The surface that this binder covers, on ribosome-binding factor A from the Terrabacteria group, combines one face of a helix, a neighboring strand and two stretches of loop. It is a mixed surface: greasy side chains lie close to positively and negatively charged ones. The protein is known for helping the small ribosomal subunit mature.

Target sequence: MAYGKAHLEAQLKRALAEEIQALEDPRLFLLTVEAVRLSKDGSVLSVYVEAFREEEGALRALSRAERRLVAALARRVRMRRLPRLEFLPWRASPA

The binder is a nanobody, a single antibody domain that grips mainly through three variable loops, CDR1 to CDR3. Its residues are numbered sequentially along the chain shown.

Starting nanobody: EVQLVESGGGVVQPGGSLRLSCVASRITLGSSPTAWYRQTPGNQRDWLATIRPSGSTYYADSVKGRFTVSRDNAKNTVYLQMNSLRPEDTALYYCRDMVYLYWGQGTLVTVSS

Predicted starting complex, target first:
């Protein structure tokens, strides 16, 4: 049901935003999670972020934290399968 | 639903001080980072300061040493103390929750002689 996917994405966005800040990584302090999109088969979660400075460093820090962030999501949100995380600048998201 | 309301703006002379307030409803400001931004006409919003749940604070170079962000958990309020104000600090000031991405309506600060 399309309604269920949008609700799941909202849960994932909130959980991920909270877990990113819980990392206490200074490179991520000004980063916000603007949107998330789960692929049809649930294998990839595209995470669109805005960083007010040092964007390249922030994206690298997120990528290094991927396994920790996926584990945190799995504890907080029921999912059919565990996705990979793809971190993208918000300005690169579809309109 | 979540609302953030800024207050404390006004007109002040150069060198003066103001304290801005950001009061939230339906979210606890101490559970996520709260940030202050400002905006002048025709420009993007500029980040100024952040206070984290731990109480740690961070500042943009342009305001470091002049502005202080703080939080009163009992009042669910975040403050921006602005000292040594300059004409270039004239702007609309906003607070923002960094997890839920809400903005307030803004409070106007005018620094002029």
């Amino acid at each position: 049901m399309a309604y269920g996917k949008a609700h799941l994405e909202a849960q994932l966005k909130r959980a991920l935003a909270e877990e990113i800040q819980a990392l206490e990584d200074p490179r991520l302090f000004l980063l916000t999670v603007e949107a998330v999109r789960l692929s049809k088969d649930g294998s990839v979660l595209s995470v669109y972020v805005e960083a007010f400075r040092e964007e390249e460093g922030a994206l690298r820090a997120l990528s290094r934290a991927e396994r920790r962030l996926v584990a945190a999501l799995a504890r907080r949100v029921r999912m059919r399968r565990l996705p990979r995380l793809e971190f993208l600048p918000w300005r690169a998201s579809p309109a | 639903e979540v609302q953030l309301v800024e207050s404390g703006g006004g007109v002040v002379q150069p060198g003066g001080s103001l304290r801005l307030s950001c009061v939230a409803s339906r979210i606890t400001l101490g559970s996520s980072p709260t940030a202050w931004y400002r905006q002048t006409p025709g420009n993007q919003r500029d980040w100024l300061a952040t206070i984290r749940p731990s109480g740690s604070t961070y500042y943009a170079d342009s305001v470091k040493g002049r502005f202080t962000v703080s939080r009163d958990n009992a009042k669910n309020t975040v403050y921006l103390q602005m000292n040594s104000l300059r004409p270039e600090d004239t702007a609309l000031y906003y607070c923002r929750d960094m997890v839920y991405l809400y903005w307030g309506q803004g409070t106007l600060v005018t620094v002029s002689s």

On the target, the helix offers Lys13, Arg14, Ala17, Glu18 and Gln21; the strand offers Leu31 to Glu34; and the loops add Phe29, Leu30, Phe52 and Arg53. In the starting model, CDR3 of the nanobody lay across helix and strand, while CDR2 reached Phe29 and the helix end. All structures and binding outcomes here are computer estimates derived from predicted interfaces; none has been measured.

Each step below tested a replacement on the template, meaning the best design so far.

## Step 1: Val99 to Glu

Val99, in CDR3 of the nanobody, packed against the target's Ala17 and Glu18. The replacement put a negatively charged side chain there. The predicted effect was strongly negative, and the template stayed as it was. The model no longer settled on a reliable placement for Glu99. A likely reason is repulsion between Glu99 and the target's Glu18, which carry the same charge.

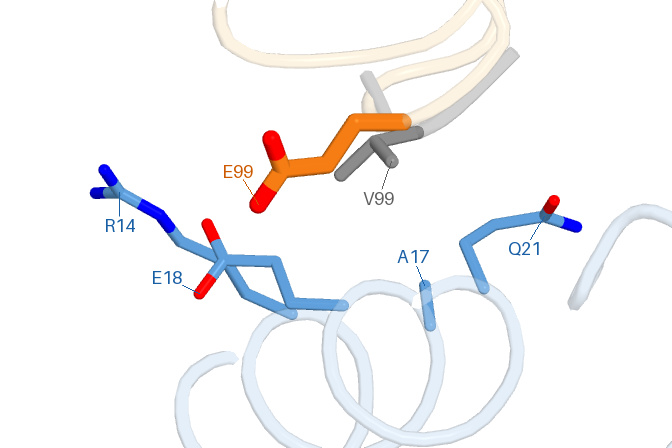
Val99 to Glu, laid onto the earlier design's pose, with the target's Arg14, Ala17, Glu18 and Gln21; the old side chain is gray, the new one orange and the target's residues blue. Each close-up shows one of several predicted models, with close polar atoms joined by dashes; the text counts only contacts that most of the models share.

## Step 2: Tyr100 to Asp

Next door in CDR3, Tyr100 rested its ring against the target's Arg14. The replacement exchanged that ring for a short, negatively charged side chain. The predicted effect was neutral, so the template was kept. Asp100 made only slight contact with Arg14. Attraction between opposite charges may have offset the lost packing, though the contacts do not prove it.

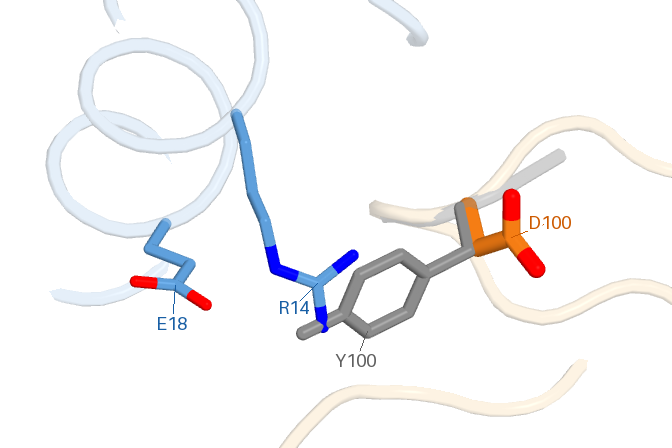
Tyr100 to Asp, with the target's Arg14 and Glu18.

## Step 3: Met98 to Leu and Val99 to Leu

Two CDR3 replacements were made together. Met98 had packed on the target's Leu30 and Thr32, and Val99 on Ala17 and Glu18. The predicted effect was strongly positive, and the pair entered the template.

Leu98 now packed on Thr32 alone, while Leu99 kept both helix contacts and added Gln21. Tyr100 gained packing and a hydrogen bond with Glu18. There were losses too: Pro33 left Gln21, and Arg52 gave up its side-chain bond to Gln21 and its salt bridge with Glu24. The longer greasy side chain at 99 probably covered the helix better, but the step cannot divide the gain between the two replacements.

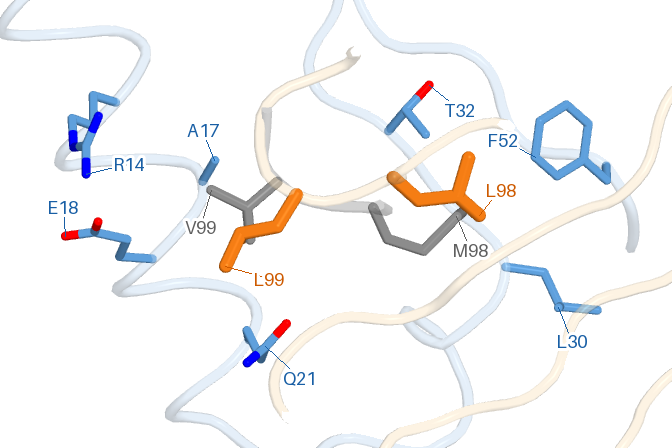
Val99 to Leu and Met98 to Leu, with the target's Arg14, Ala17, Glu18, Gln21, Leu30, Thr32 and Phe52.

## Step 4: Arg52 to Lys

In the new template, Arg52 of CDR2 packed on the target's Phe29 and hydrogen-bonded to that residue's backbone. Lys keeps the positive charge but has a different end group. The predicted effect was strongly negative, and Arg52 stayed. No dependable position emerged for Lys52. Positive charge alone was apparently not enough; Arg's broader, flat end group probably suits this spot better.

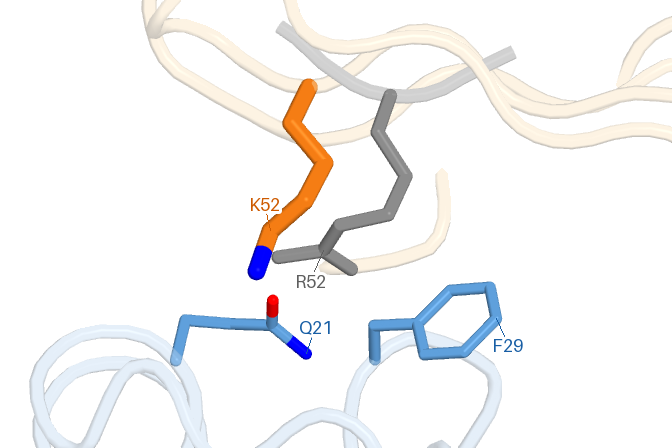
Arg52 to Lys, with the target's Gln21 and Phe29.

## Step 5: Tyr59 to Phe and Leu98 to Tyr

Tyr59, in CDR2, used its backbone to hydrogen-bond to the target's Arg53; Leu98 packed on Thr32. Both were replaced at once. The predicted effect was negative, and neither replacement was carried forward.

Phe59 kept the backbone bond. Tyr98 reached more of the target, touching Leu30, Leu31 and Thr32, and contacts from Pro33 and Arg52 to Gln21 returned. But Leu99 lost Gln21, and Tyr100 lost Glu18 entirely. The larger ring at 98 may have disturbed its CDR3 neighbors, although the pairing leaves that unproven.

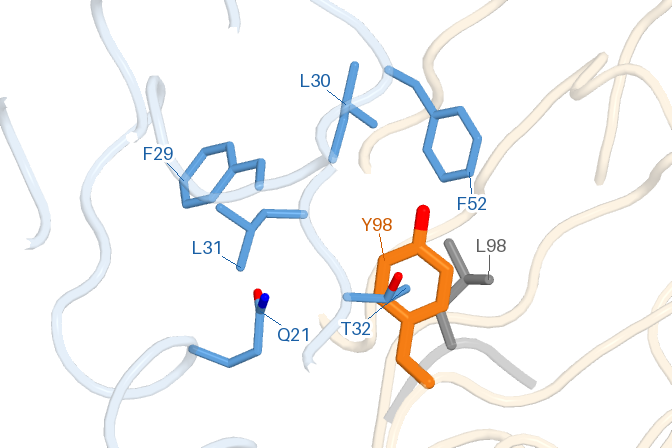
Leu98 to Tyr, with the target's Gln21, Phe29, Leu30, Leu31, Thr32 and Phe52.

## Step 6: Ser32 to Val

Ser32, in CDR1, sat at the rim of the interface, just grazing the target's Gln21. The replacement exchanged a small polar side chain for a greasy one. The predicted effect was strongly positive, and Val32 joined the template. Yet Val32 grazed Gln21 just as Ser32 had, and no other contact changed. The contacts therefore do not explain the gain.

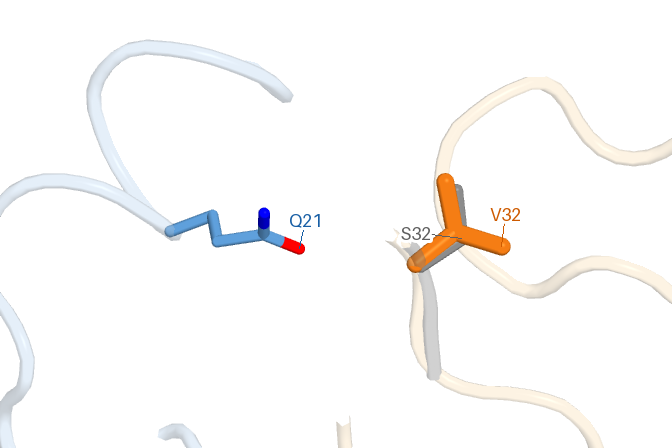
Ser32 to Val, with the target's Gln21.

## Step 7: Tyr59 to Leu

Position 59 was tested again, this time alone. Tyr59 still offered its backbone to the target's Arg53. The predicted effect was neutral, and the template kept Tyr59. Leu59 made the same backbone bond, and the nanobody's Lys64 no longer sat close to the like-charged Arg53. Since the recorded bond comes from the backbone, the side chain here probably matters little.

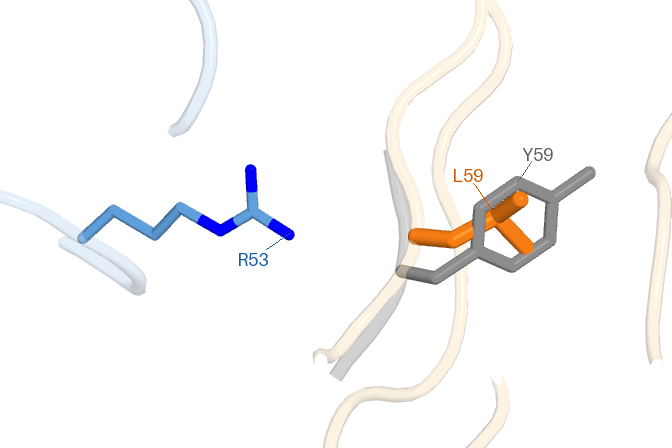
Tyr59 to Leu, with the target's Arg53.

## Step 8: Tyr58 to Asn

Tyr58, in CDR2, packed its ring on the target's Leu30. Asn is smaller and more polar. The predicted effect was strongly negative, and Tyr58 was retained. The model gave no trustworthy placement for Asn58. The likely cause is the loss of a large aromatic surface beside a greasy target residue.

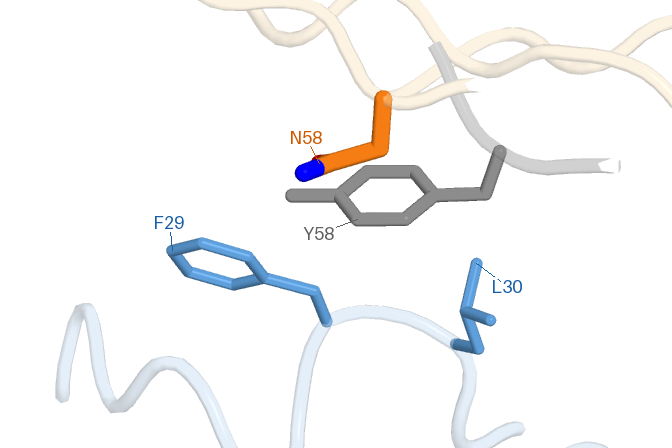
Tyr58 to Asn, with the target's Phe29 and Leu30.

## Step 9: Thr50 to Ile

Thr50, at the start of CDR2, also packed on the target's Leu30. Ile is larger and fully greasy. The predicted effect was positive, and Ile50 became part of the template. It held on to Leu30 and added Phe52, which Leu98 now touched as well. More greasy surface against these two target residues is a reasonable explanation.

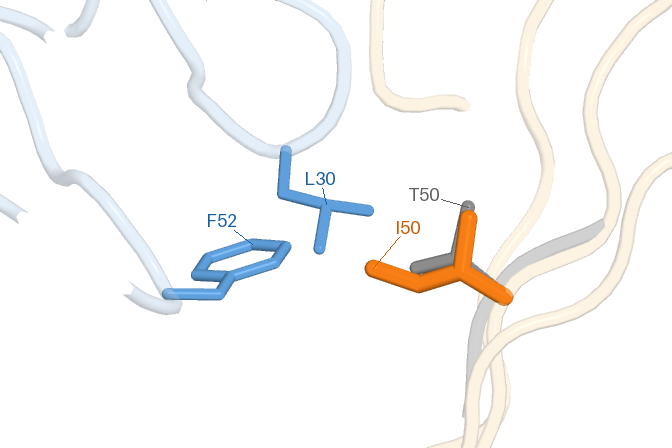
Thr50 to Ile, with the target's Leu30 and Phe52.

## Step 10: Leu99 to Phe and Leu101 to Gln

Leu99 packed on the target's Ala17, Glu18 and Gln21, and Leu101, also in CDR3, on Thr32 and Glu34. Both were replaced together. The predicted effect was strongly negative, so both leucines remained.

Phe99 lost Gln21, and Tyr100 lost its packing and hydrogen bond with Glu18. Gln101 formed hydrogen bonds to Lys13, Thr32 and the backbone of Val33, while Tyr37 gained Phe52. These new polar bonds evidently did not make up for the lost packing, but the harm cannot be assigned to either replacement.

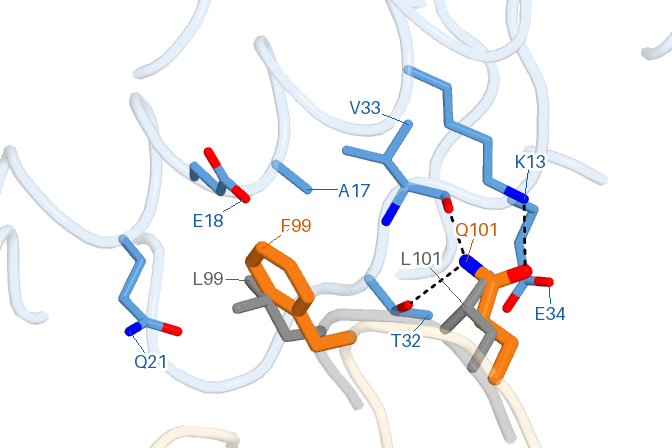
Leu101 to Gln and Leu99 to Phe, with the target's Lys13, Ala17, Glu18, Gln21, Thr32, Val33 and Glu34.

## Step 11: Arg96 to Ser

Arg96, at the start of CDR3, formed a salt bridge with the target's Glu34. Ser is short and uncharged. The predicted effect was negative, and the template kept Arg96. Ser96 made no lasting contact with the target. Losing the opposite-charge pairing with Glu34 is the probable reason.

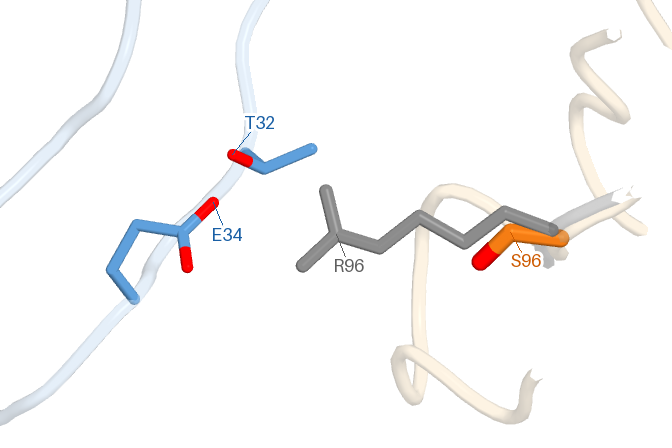
Arg96 to Ser, with the target's Thr32 and Glu34.

## Step 12: Tyr58 to Ser and Leu101 to Lys

This pair revisited two positions: Tyr58, packed on the target's Leu30, and Leu101, packed on Thr32 and Glu34. The predicted effect was strongly negative, and the template did not change. Neither new side chain could be placed with confidence. Both replacements put a more polar group where packing had been, which probably hurt, but their shares cannot be separated.

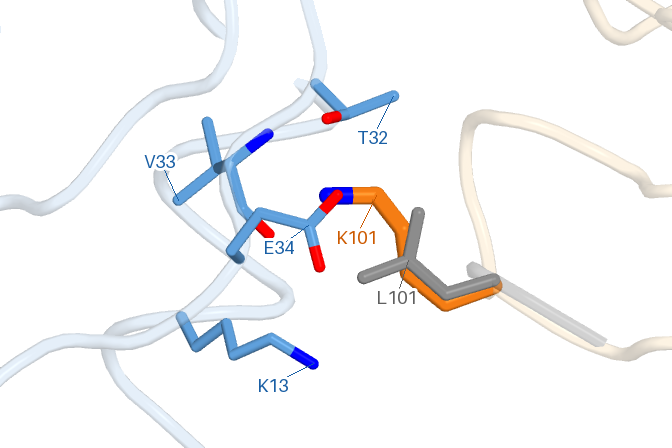
Leu101 to Lys, laid onto the earlier design's pose, with the target's Lys13, Thr32, Val33 and Glu34.

## Step 13: Tyr58 to Val

Here the ring of Tyr58, still on the target's Leu30, gave way to a small greasy side chain. The predicted effect was negative, and Tyr58 stayed in place. Val58 still packed on Leu30. Greasy character alone therefore seems insufficient; the larger aromatic surface probably counts.

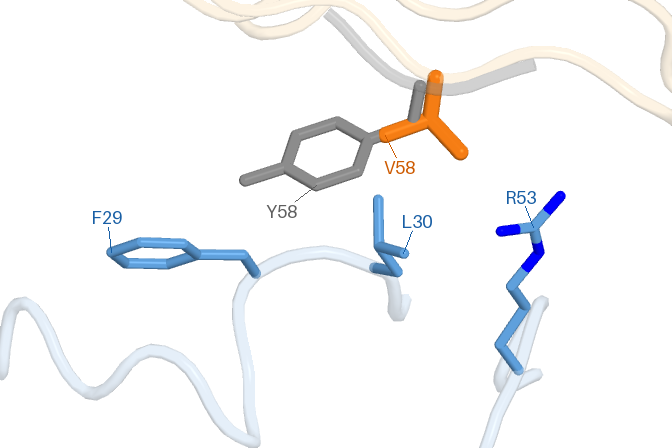
Tyr58 to Val, with the target's Phe29, Leu30 and Arg53.

## Step 14: Leu98 to Phe

Leu98 now packed on the target's Thr32 and Phe52. Phe is bulkier and aromatic. The predicted effect was negative, and Leu98 was kept. Phe98 actually touched more, adding Leu30 and Leu31. Tyr37 gained Phe52, Trp47 gained Leu30 and Tyr58 gained Phe29, but Ile50 lost Phe52. The added bulk may have forced a less favorable arrangement, and a longer contact list did not rescue it.

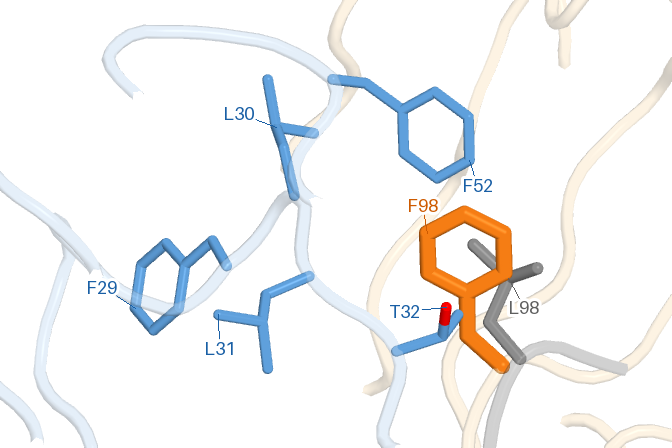
Leu98 to Phe, with the target's Phe29, Leu30, Leu31, Thr32 and Phe52.

## Step 15: Ser31 to Gly

Ser31, in CDR1, hydrogen-bonded through its backbone to the target's Gln21. Gly removes the side chain. The predicted effect was neutral, and Ser31 remained in the template. Gly31 made the same backbone bond, which probably explains why so little changed.

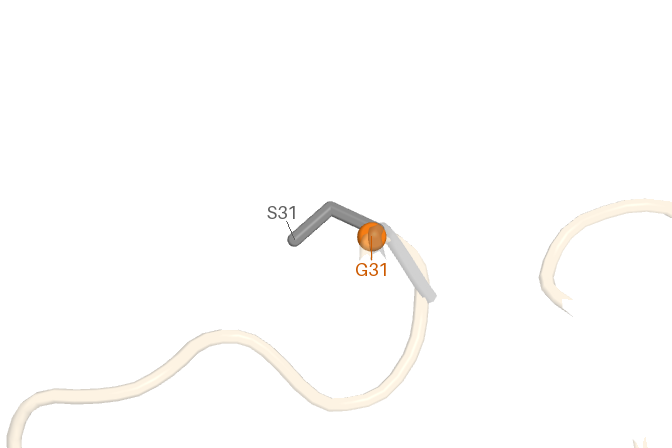
Ser31 to Gly, with no target residue close enough to be drawn.

## Step 16: Tyr58 to Asn and Leu98 to Thr

Tyr58 packed on the target's Leu30, and Leu98 on Thr32 and Phe52. Both were replaced by smaller, more polar residues. The predicted effect was strongly negative, and neither was adopted.

Asn58 still touched Leu30, but Thr98 lost Phe52. Ile50 lost both Leu30 and Phe52, and Ser31 lost its backbone bond to Gln21. Gains by Tyr37 on Phe52 and Trp47 on Leu30 did not compensate. Reduced greasy packing is a likely factor, with the blame shared in unknown proportion.

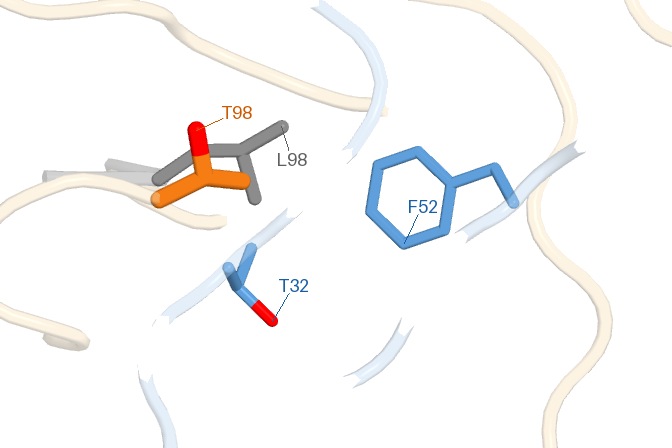
Leu98 to Thr, with the target's Thr32 and Phe52.

## Step 17: Tyr100 to Ile

In this template, Tyr100 packed on the target's Arg14 and Glu18 and hydrogen-bonded to Glu18. Ile is greasy and cannot form a side-chain hydrogen bond. The predicted effect was strongly negative, and Tyr100 was preserved. Ile100 kept Arg14 but lost Glu18 altogether, so the missing polar contact is the probable cause.

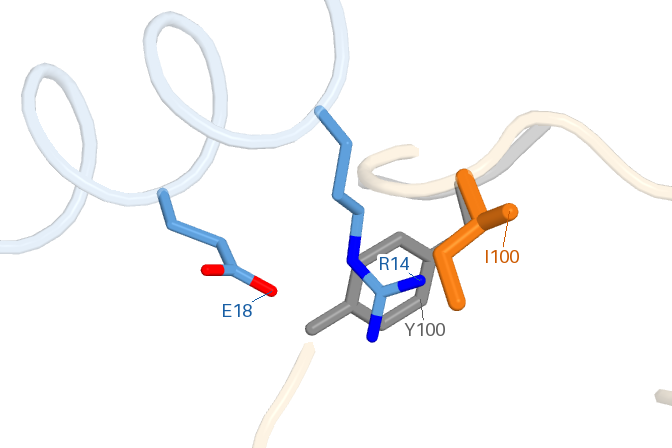
Tyr100 to Ile, with the target's Arg14 and Glu18.

## The final design

The overall best was the template from step 9, carrying Ser32 to Val, Thr50 to Ile, Met98 to Leu and Val99 to Leu. Compared with the start, the predicted effect of the four together was strongly positive.

Final nanobody: EVQLVESGGGVVQPGGSLRLSCVASRITLGSVPTAWYRQTPGNQRDWLAIIRPSGSTYYADSVKGRFTVSRDNAKNTVYLQMNSLRPEDTALYYCRDLLYLYWGQGTLVTVSS

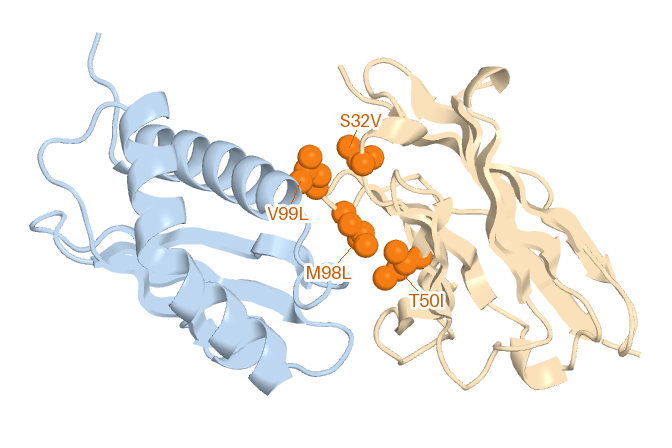
The whole final complex, with the target pale blue, the nanobody pale orange and the side chains that differ from the start shown as orange spheres.

## What this target wants from a binder

The predictions favored greasy side chains of the right size at the center. Leu99 suited the helix around Ala17, Glu18 and Gln21, where a negative charge fared badly. Leu98 suited Thr32 and Phe52; Phe fared worse there, and Tyr and Thr failed only in pairs. Ile50 covered Leu30 and Phe52, and Tyr58 supplied an aromatic surface for Leu30 that neither Asn nor Val replaced.

Around that center, specific polar partners mattered. Arg52 served Phe29 and its backbone, and Arg96 paired with Glu34. Tyr100 came to matter through Glu18; before that contact formed, Asp was tolerated in its place. Leu101 appears to want packing, but it was only ever changed alongside another residue.

Positions 31 and 59 held on through their backbones and tolerated the single changes tried. Val32 was favored for reasons the contacts do not show. The predictions advise against negative charge beside Glu18, lost aromatic surface over Leu30, and judging a replacement by its number of contacts alone.